# Side-chain replacements in a minibinder against a DUF7734 protein

The target is a DUF7734 domain-containing protein from Cyanophyceae.

Target sequence: MSPLQQLEAYSQQHPQEVLLVSARWLDGANREQEDCVMVFKGFSSSLMHSTAVDPDLPVLPTQAEILTIDRLASPYHPDQPQYLEQNLTWEGFVAQYLNIG

Starting binder sequence: SMTKAQQKRFEELLELIARIFRSGEIKPSDFDFLGKENLEVVLELTKDVIDSAKKDEDVNSPEVKELLKNLESTKKMIEDRIKELQ

Here is the predicted structure of the unmutated complex.
């Protein structure tokens, strides 16, 4: 499972939460790309890029590095977001919420 | 770093989400720049706002009734746009 797939699974189990995921990667021309992805009720939505029409294409490339994860209470108010936790690393999120083993 | 176009898209999407919550002016063309996965997340957010508004103790007030009317209209716009993209 990719990190984003694991976050989608988490969000299905926690429908009262919205995740904001900051990520970066290098594209095919070695240019730094970034995105903020909203994950909610198992859906993922890019906030910075045009999203693909084809639902089989991933929102993030497989090599994308997750920089931070924010947990917010639903419903998401962009003007007054209600943060439950901010600036979790991928490893911190895994340890606290995805510990499998 | 974001390009100017990516920054404008980010700000437009966040502004759209904020307008949905405040029951601002929403028309079908407001969703034209969104792909299907954007629309799916926004639809679920809209459903949560509708559910919250239905639980408001002032649900019978003219203000909450108008909010619900606008939210249901917005929900239908999003659903119709998703069907167009299928």
């Amino acid at each position: 499972m990719s990190p984003l797939q694991q976050l989608e699974a988490y969000s299905q189990q926690h429908p009262q939460e919205v995740l904001l995921v900051s990520a970066r990667w290098l594209d095919g021309a070695n240019r730094e790309q970034e995105d903020c992805v909203m994950v909610f009720k198992g859906f993922s939505s890019s906030l910075m890029h045009s999203t693909a029409v084809d639902p089989d294409l991933p929102v993030l490339p497989t090599q994308a590095e997750i920089l931070t994860i924010d947990r917010l209470a639903s419903p998401y108010h962009p003007d007054q977001p209600q943060y439950l936790e901010q600036n979790l690393t991928w490893e911190g999120f895994v340890a606290q919420y995805l510990n499998i083993g | 770093s974001m390009t100017k176009a990516q920054q404008k898209r980010f700000e437009e999407l966040l502004e759209l989400i904020a307008r949905i919550f405040r029951s601002g002016e929403i028309k079908p063309s407001d969703f034209d720049f969104l792909g299907k996965e954007n629309l799916e997340v926004v639809l679920e957010l809209t459903k949560d706002v509708i559910d919250s508004a239905k639980k408001d103790e002032d649900v019978n007030s003219p203000e909450v009734k108008e909010l619900l009317k606008n939210l249901e209209s917005t929900k239908k716009m999003i659903e119709d746009r998703i069907k167009e993209l299928q």

All structures and binding outcomes here are computed predictions; none has been measured.

## Mutant 1: E44D

Binder E44, in helix 3, lies against target F40, K41 and F43, forming a salt bridge with K41. What does a shorter acid do here?

Result: E44D is predicted to impair binding severely, and the starting sequence remains the working design. No reliable complex emerges. Since the charge is preserved, glutamate's reach probably matters.

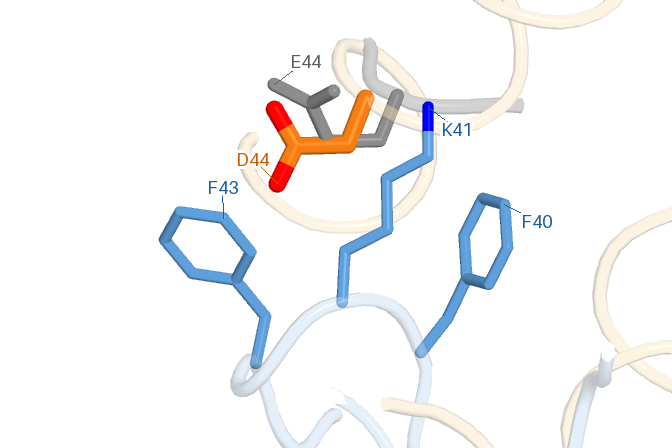
E44D overlaid on the working design's pose, with the old side chain gray, the new one orange and target F40, K41 and F43 blue. In every panel, a dashed line is a polar contact in that particular model; the discussion ignores those that don't recur across predictions.

## Mutant 2: V41E

Binder V41, in helix 3, nestles against target M38, F43 and S45. How does glutamate fare here?

Result: The replacement is predicted to impair binding greatly, so V41 stays. The binder has no dependable placement, plausibly because burying a charge against methionine and phenylalanine is costly.

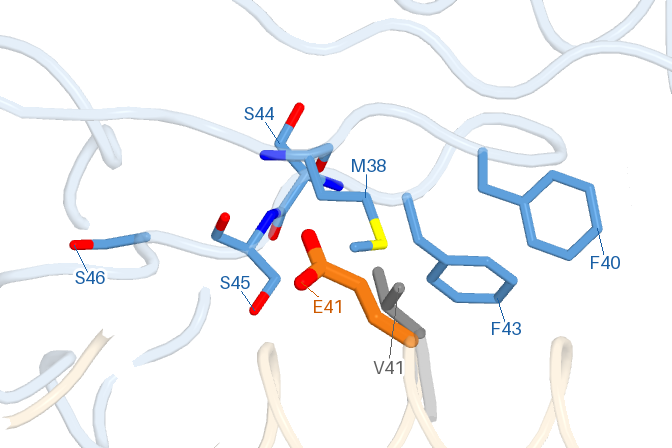
V41E overlaid on the working design's pose, near target M38, F43 and S45.

## Mutant 3: E37R

Binder E37, in helix 3, only grazes target S44, S45, T51, A52 and V59. What happens with a longer, positive side chain?

Result: E37R is predicted to improve binding greatly and enters the working design. R37 hydrogen-bonds to the target backbone at S44, P55 and L57 and to the S44 side chain, while resting against S45 and V59. Arginine probably suits this site because it can donate hydrogen bonds to backbone carbonyls, which glutamate cannot.

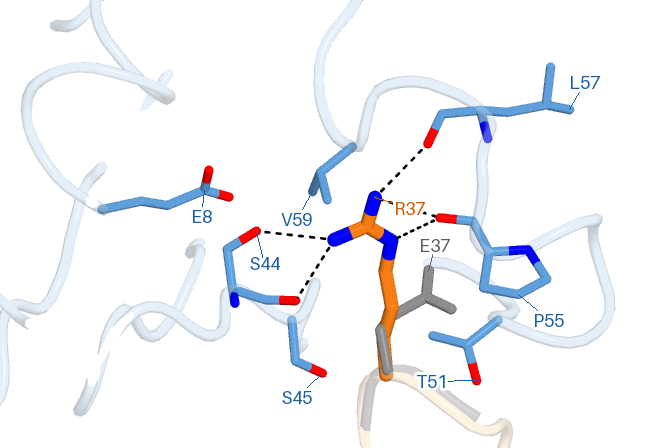
E37R among target S44, S45, P55, L57 and V59.

## Mutant 4: R9P and E44Q

Binder R9, in helix 1, touches target H49 and S50 and hydrogen-bonds to the H49 backbone. Binder E44 meets target F40, K41 and F43. How do proline and glutamine compare?

Result: Together they are predicted to impair binding severely, and neither is kept. No trustworthy complex forms. Proline may disrupt helix 1, and glutamine removes a charge beside target K41, but their effects cannot be separated.

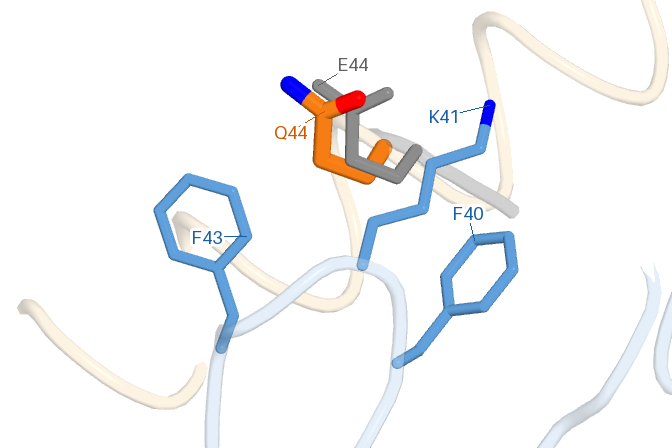
E44Q beside target F40, K41 and F43.

## Mutant 5: A18H

Binder A18, in helix 1, rests on target loop residue P78. What does a larger, polar ring do?

Result: A18 stays, because histidine is predicted to impair binding greatly. H18 gains a hydrogen bond to target D79, but binder R9, R37 and N38 lose contacts with target H49 or S45. The extra bulk may shift the binder at their expense.

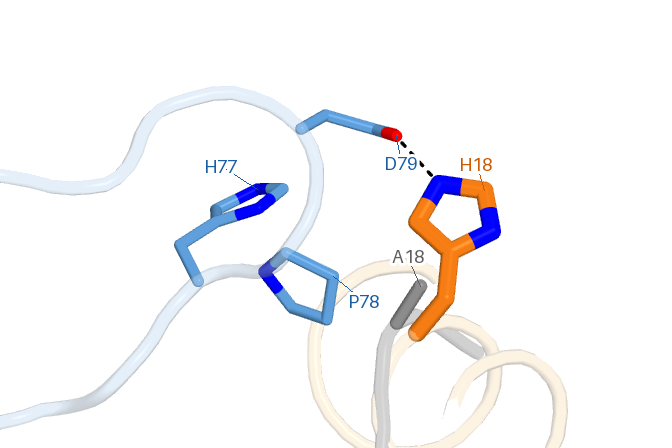
A18H next to target H77, P78 and D79.

## Mutant 6: F21L and L45M

Binder F21, in helix 1, covers target P75, Y76 and H77; binder L45, in helix 3, meets target M38 and F40. What follows from exchanging both for other nonpolar residues?

Result: Predicted binding is essentially unchanged, and the working design stands. L21 loses target Y76, while M45 keeps leucine's partners and adds target V18 and Y76. Both positions may be tolerant, or the replacements may offset each other.

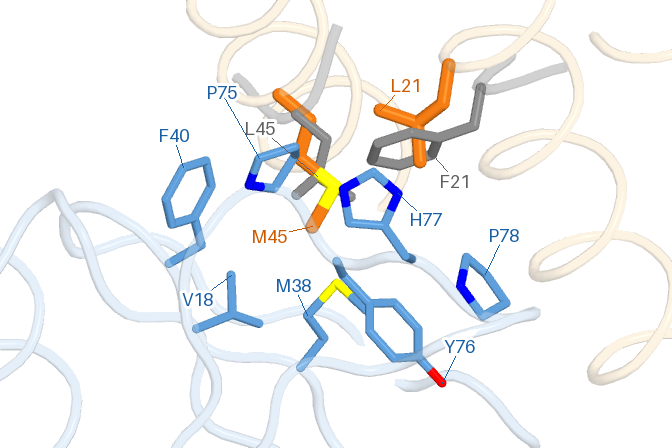
F21L and L45M with target V18, M38, F40, P75, Y76 and H77.

## Mutant 7: V41A

Binder V41 now contacts target M38, F43, S44 and S45. What happens when it shrinks to alanine?

Result: This mutant is predicted to impair binding severely and is set aside. It yields no reliable bound arrangement. Taken with V41E, this suggests that the site needs nonpolar bulk.

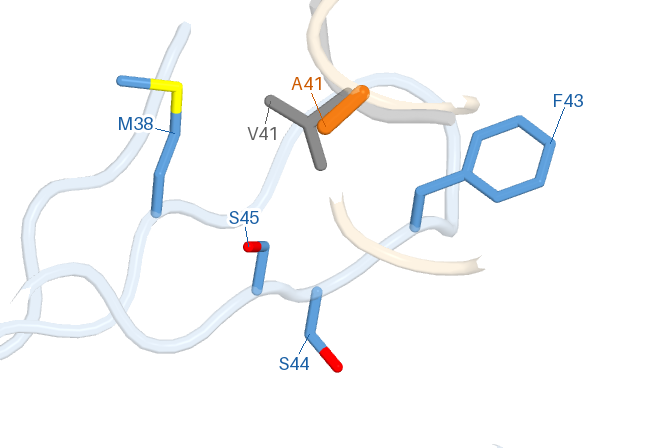
V41A overlaid on the working design's pose, facing target M38, F43, S44 and S45.

## Mutant 8: R9F

Binder R9 lies along target H49 and S50, hydrogen-bonding to the H49 backbone. How does an aromatic ring compare?

Result: R9F is predicted to improve binding and joins R37 in the working design. F9 gives up the hydrogen bond but spreads across target L47, M48, H49 and S50. Among other shifts, binder G35 and N38 gain hydrogen bonds to this loop. The ring probably fits its nonpolar portion better than arginine does.

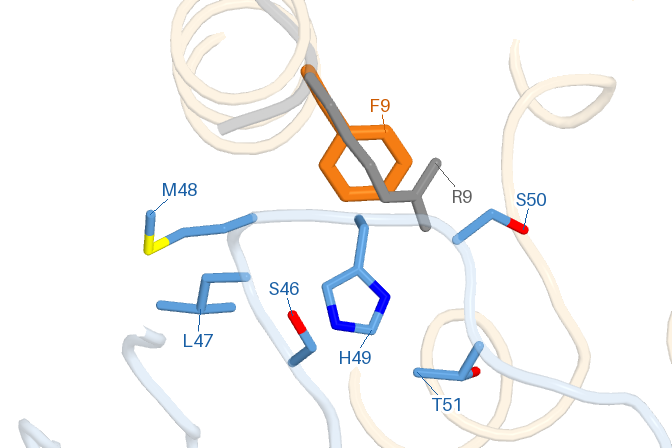
R9F along target L47, M48, H49 and S50.

## Mutant 9: D48M

Binder D48, in helix 3, forms a salt bridge with target K41, hydrogen-bonds to S74 and touches F40 and P75. What does methionine do in its place?

Result: D48M is predicted to impair binding greatly and is dropped. The binder cannot be placed with confidence, perhaps because methionine cannot reproduce aspartate's polar interactions.

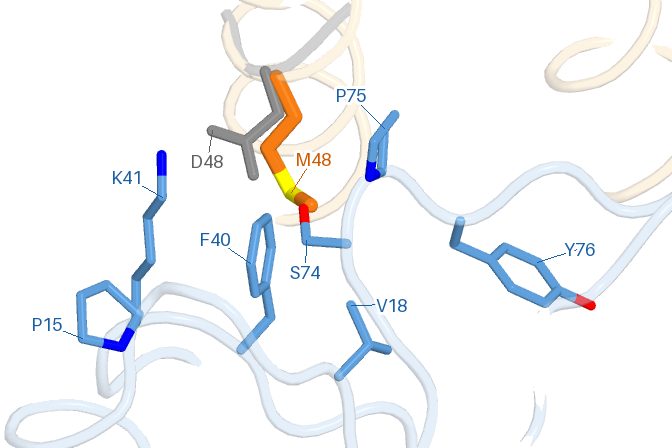
D48M overlaid on the working design's pose, near target F40, K41, S74 and P75.

## Mutant 10: R22P and D48L

Binder R22, in helix 1, pairs with target D79, while binder D48 engages target K41 and S74. How do proline and leucine fare?

Result: Neither is kept, as the pair is predicted to impair binding severely. No dependable complex emerges. Both replacements remove salt-bridging charges, and proline may distort the helix, so either could be responsible.

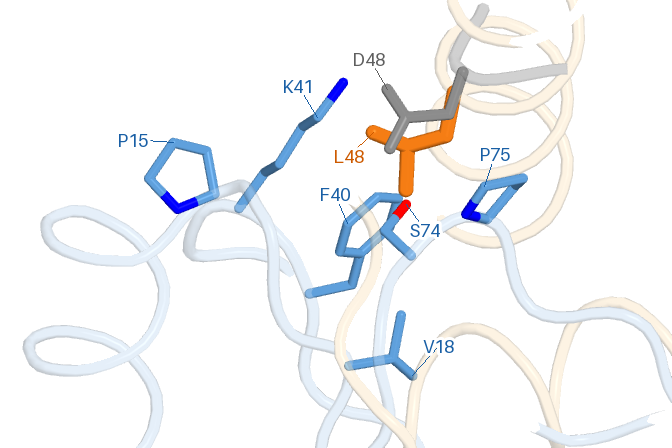
D48L overlaid on the working design's pose, beside target F40, K41 and S74.

## Mutant 11: N38S and V41A

Binder N38, in helix 3, hydrogen-bonds to target S45, S46, H49 and T51. Binder V41 sits against target M38, F43, S44 and S45. What happens when both shrink?

Result: The combination is predicted to impair binding greatly and is discarded. Its placement is unreliable. V41A alone has a similar effect, so this says little about N38S.

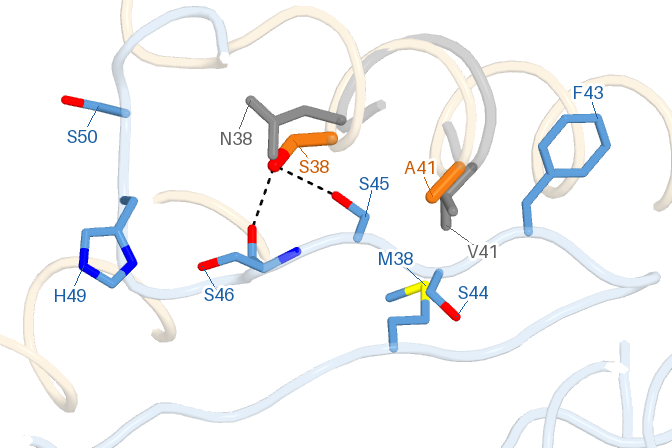
N38S and V41A with target M38, F43, S45, S46 and H49.

## Mutant 12: D48H

Binder D48 links target K41 and S74. How does histidine, which can also hydrogen-bond, compare?

Result: Histidine is predicted to impair binding severely, so D48 stays. No credible complex forms. Alongside the methionine and leucine mutants, this suggests a need for negative charge, compact size or both.

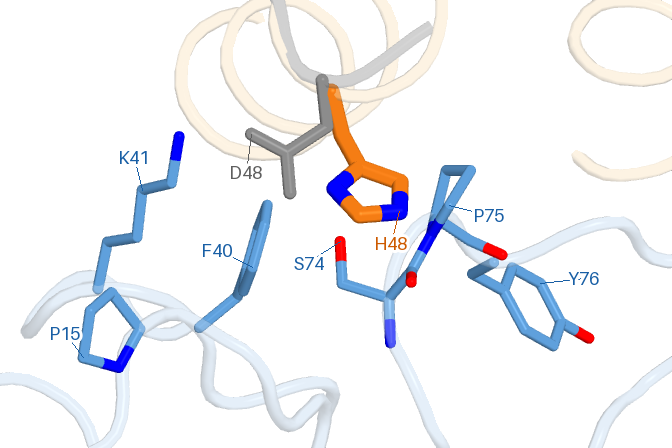
D48H overlaid on the working design's pose, near target F40, K41, S74 and P75.

## Mutant 13: F10L

Binder F10, in helix 1, leans on target L47. What does trading its ring for leucine do?

Result: F10L is predicted to leave binding about the same and is not adopted. L10 still reaches target L47, although binder A18 loses target P78. An aromatic ring seems unnecessary here.

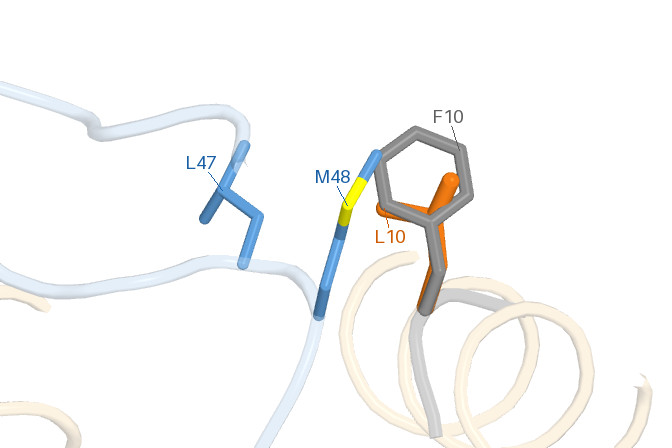
F10L beside target L47 and M48.

## Mutant 14: F9R and N38S

Binder F9 covers target L47 through S50, and binder N38 hydrogen-bonds to target S45, S46, H49 and T51. How do arginine and serine fare together?

Result: They are predicted to impair binding greatly, leaving the working design as it is. R9 touches target H49 and bonds to the M48 backbone, while S38 bonds only to target S45. Reversing R9F probably explains part of the loss. Serine's sparser hydrogen bonding may add to it, though no mutant isolates N38S.

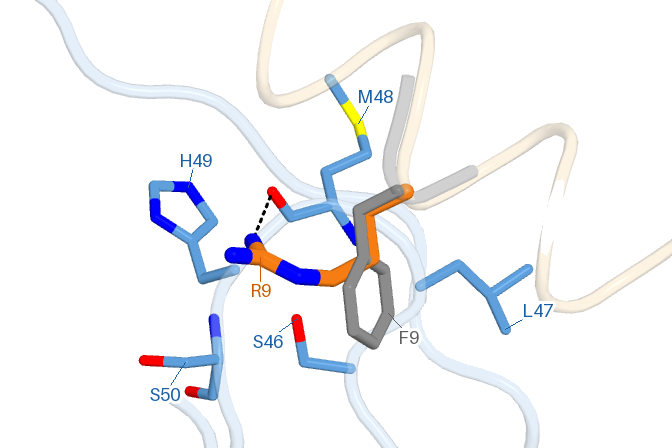
F9R along target L47, M48, H49 and S50.

## Mutant 15: L13M

Binder L13, in helix 1, also contacts target L47. What does the more flexible methionine change?

Result: Predicted binding holds roughly steady, and L13 stays. M13 meets the same target residue, suggesting that either nonpolar side chain serves.

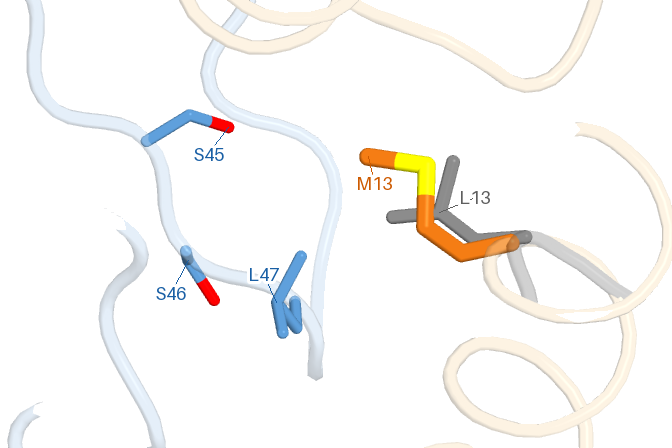
L13M near target S45, S46 and L47.

## Mutant 16: E40H and V49R

In binder helix 3, E40 lies against target F43, and V49 just brushes target P75. What do histidine and arginine do here?

Result: The pair is predicted to improve binding, and both enter the working design. H40 still meets target F43, and R49 only skims target P75. Elsewhere, binder I17, K36 and R37 gain contacts with target Y76, P55 and S44, respectively, while binder E44 loses its salt bridge and L45 loses target Y76. These contacts do not clearly explain the gain, and neither replacement can be credited alone.

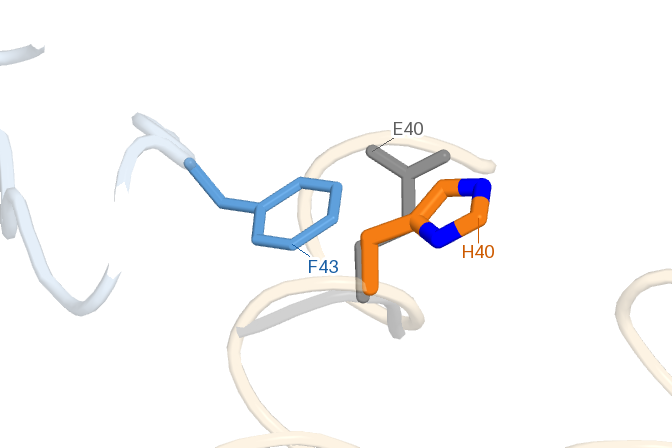
E40H beside target F43.

## The design with R9F, E37R, E40H and V49R

The best design overall carries these four replacements, which together are predicted to improve binding greatly over the start.

Final binder sequence: SMTKAQQKFFEELLELIARIFRSGEIKPSDFDFLGKRNLHVVLELTKDRIDSAKKDEDVNSPEVKELLKNLESTKKMIEDRIKELQ

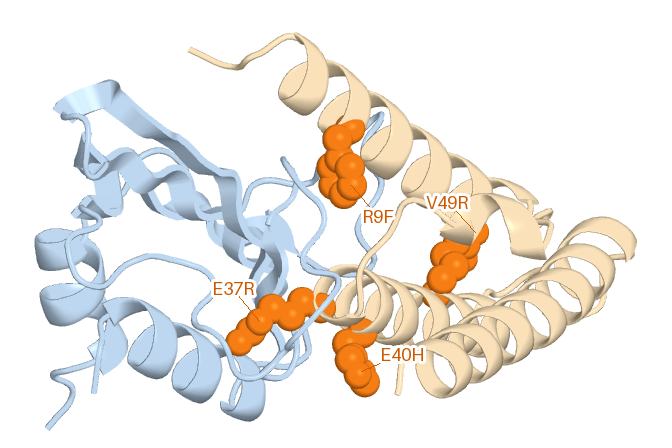
The whole final complex, with the target pale blue, the binder pale orange and side chains that differ from the start as orange spheres.

## What the predictions favor

In binder helix 3, the predictions favor arginine at 37 to hydrogen-bond with the target backbone, valine at 41 against target M38 and F43, and aspartate at 48 beside target K41 and S74. Glutamate suits position 44, probably for its reach across target F40 and F43, since its salt bridge is absent from the best design. Asparagine at 38 and the H40/R49 pair are also favored, though only double mutants support them.

In binder helix 1, phenylalanine at 9 is preferred against target L47 through S50. Similar nonpolar residues appear interchangeable at binder positions 10 and 13, and at 21 and 45 when changed together.

The predictions argue against shrinking binder V41 or making it acidic, shortening E44, removing the acid at 48 or putting histidine at 18. Proline in helix 1 also looks risky, although it is never tested alone.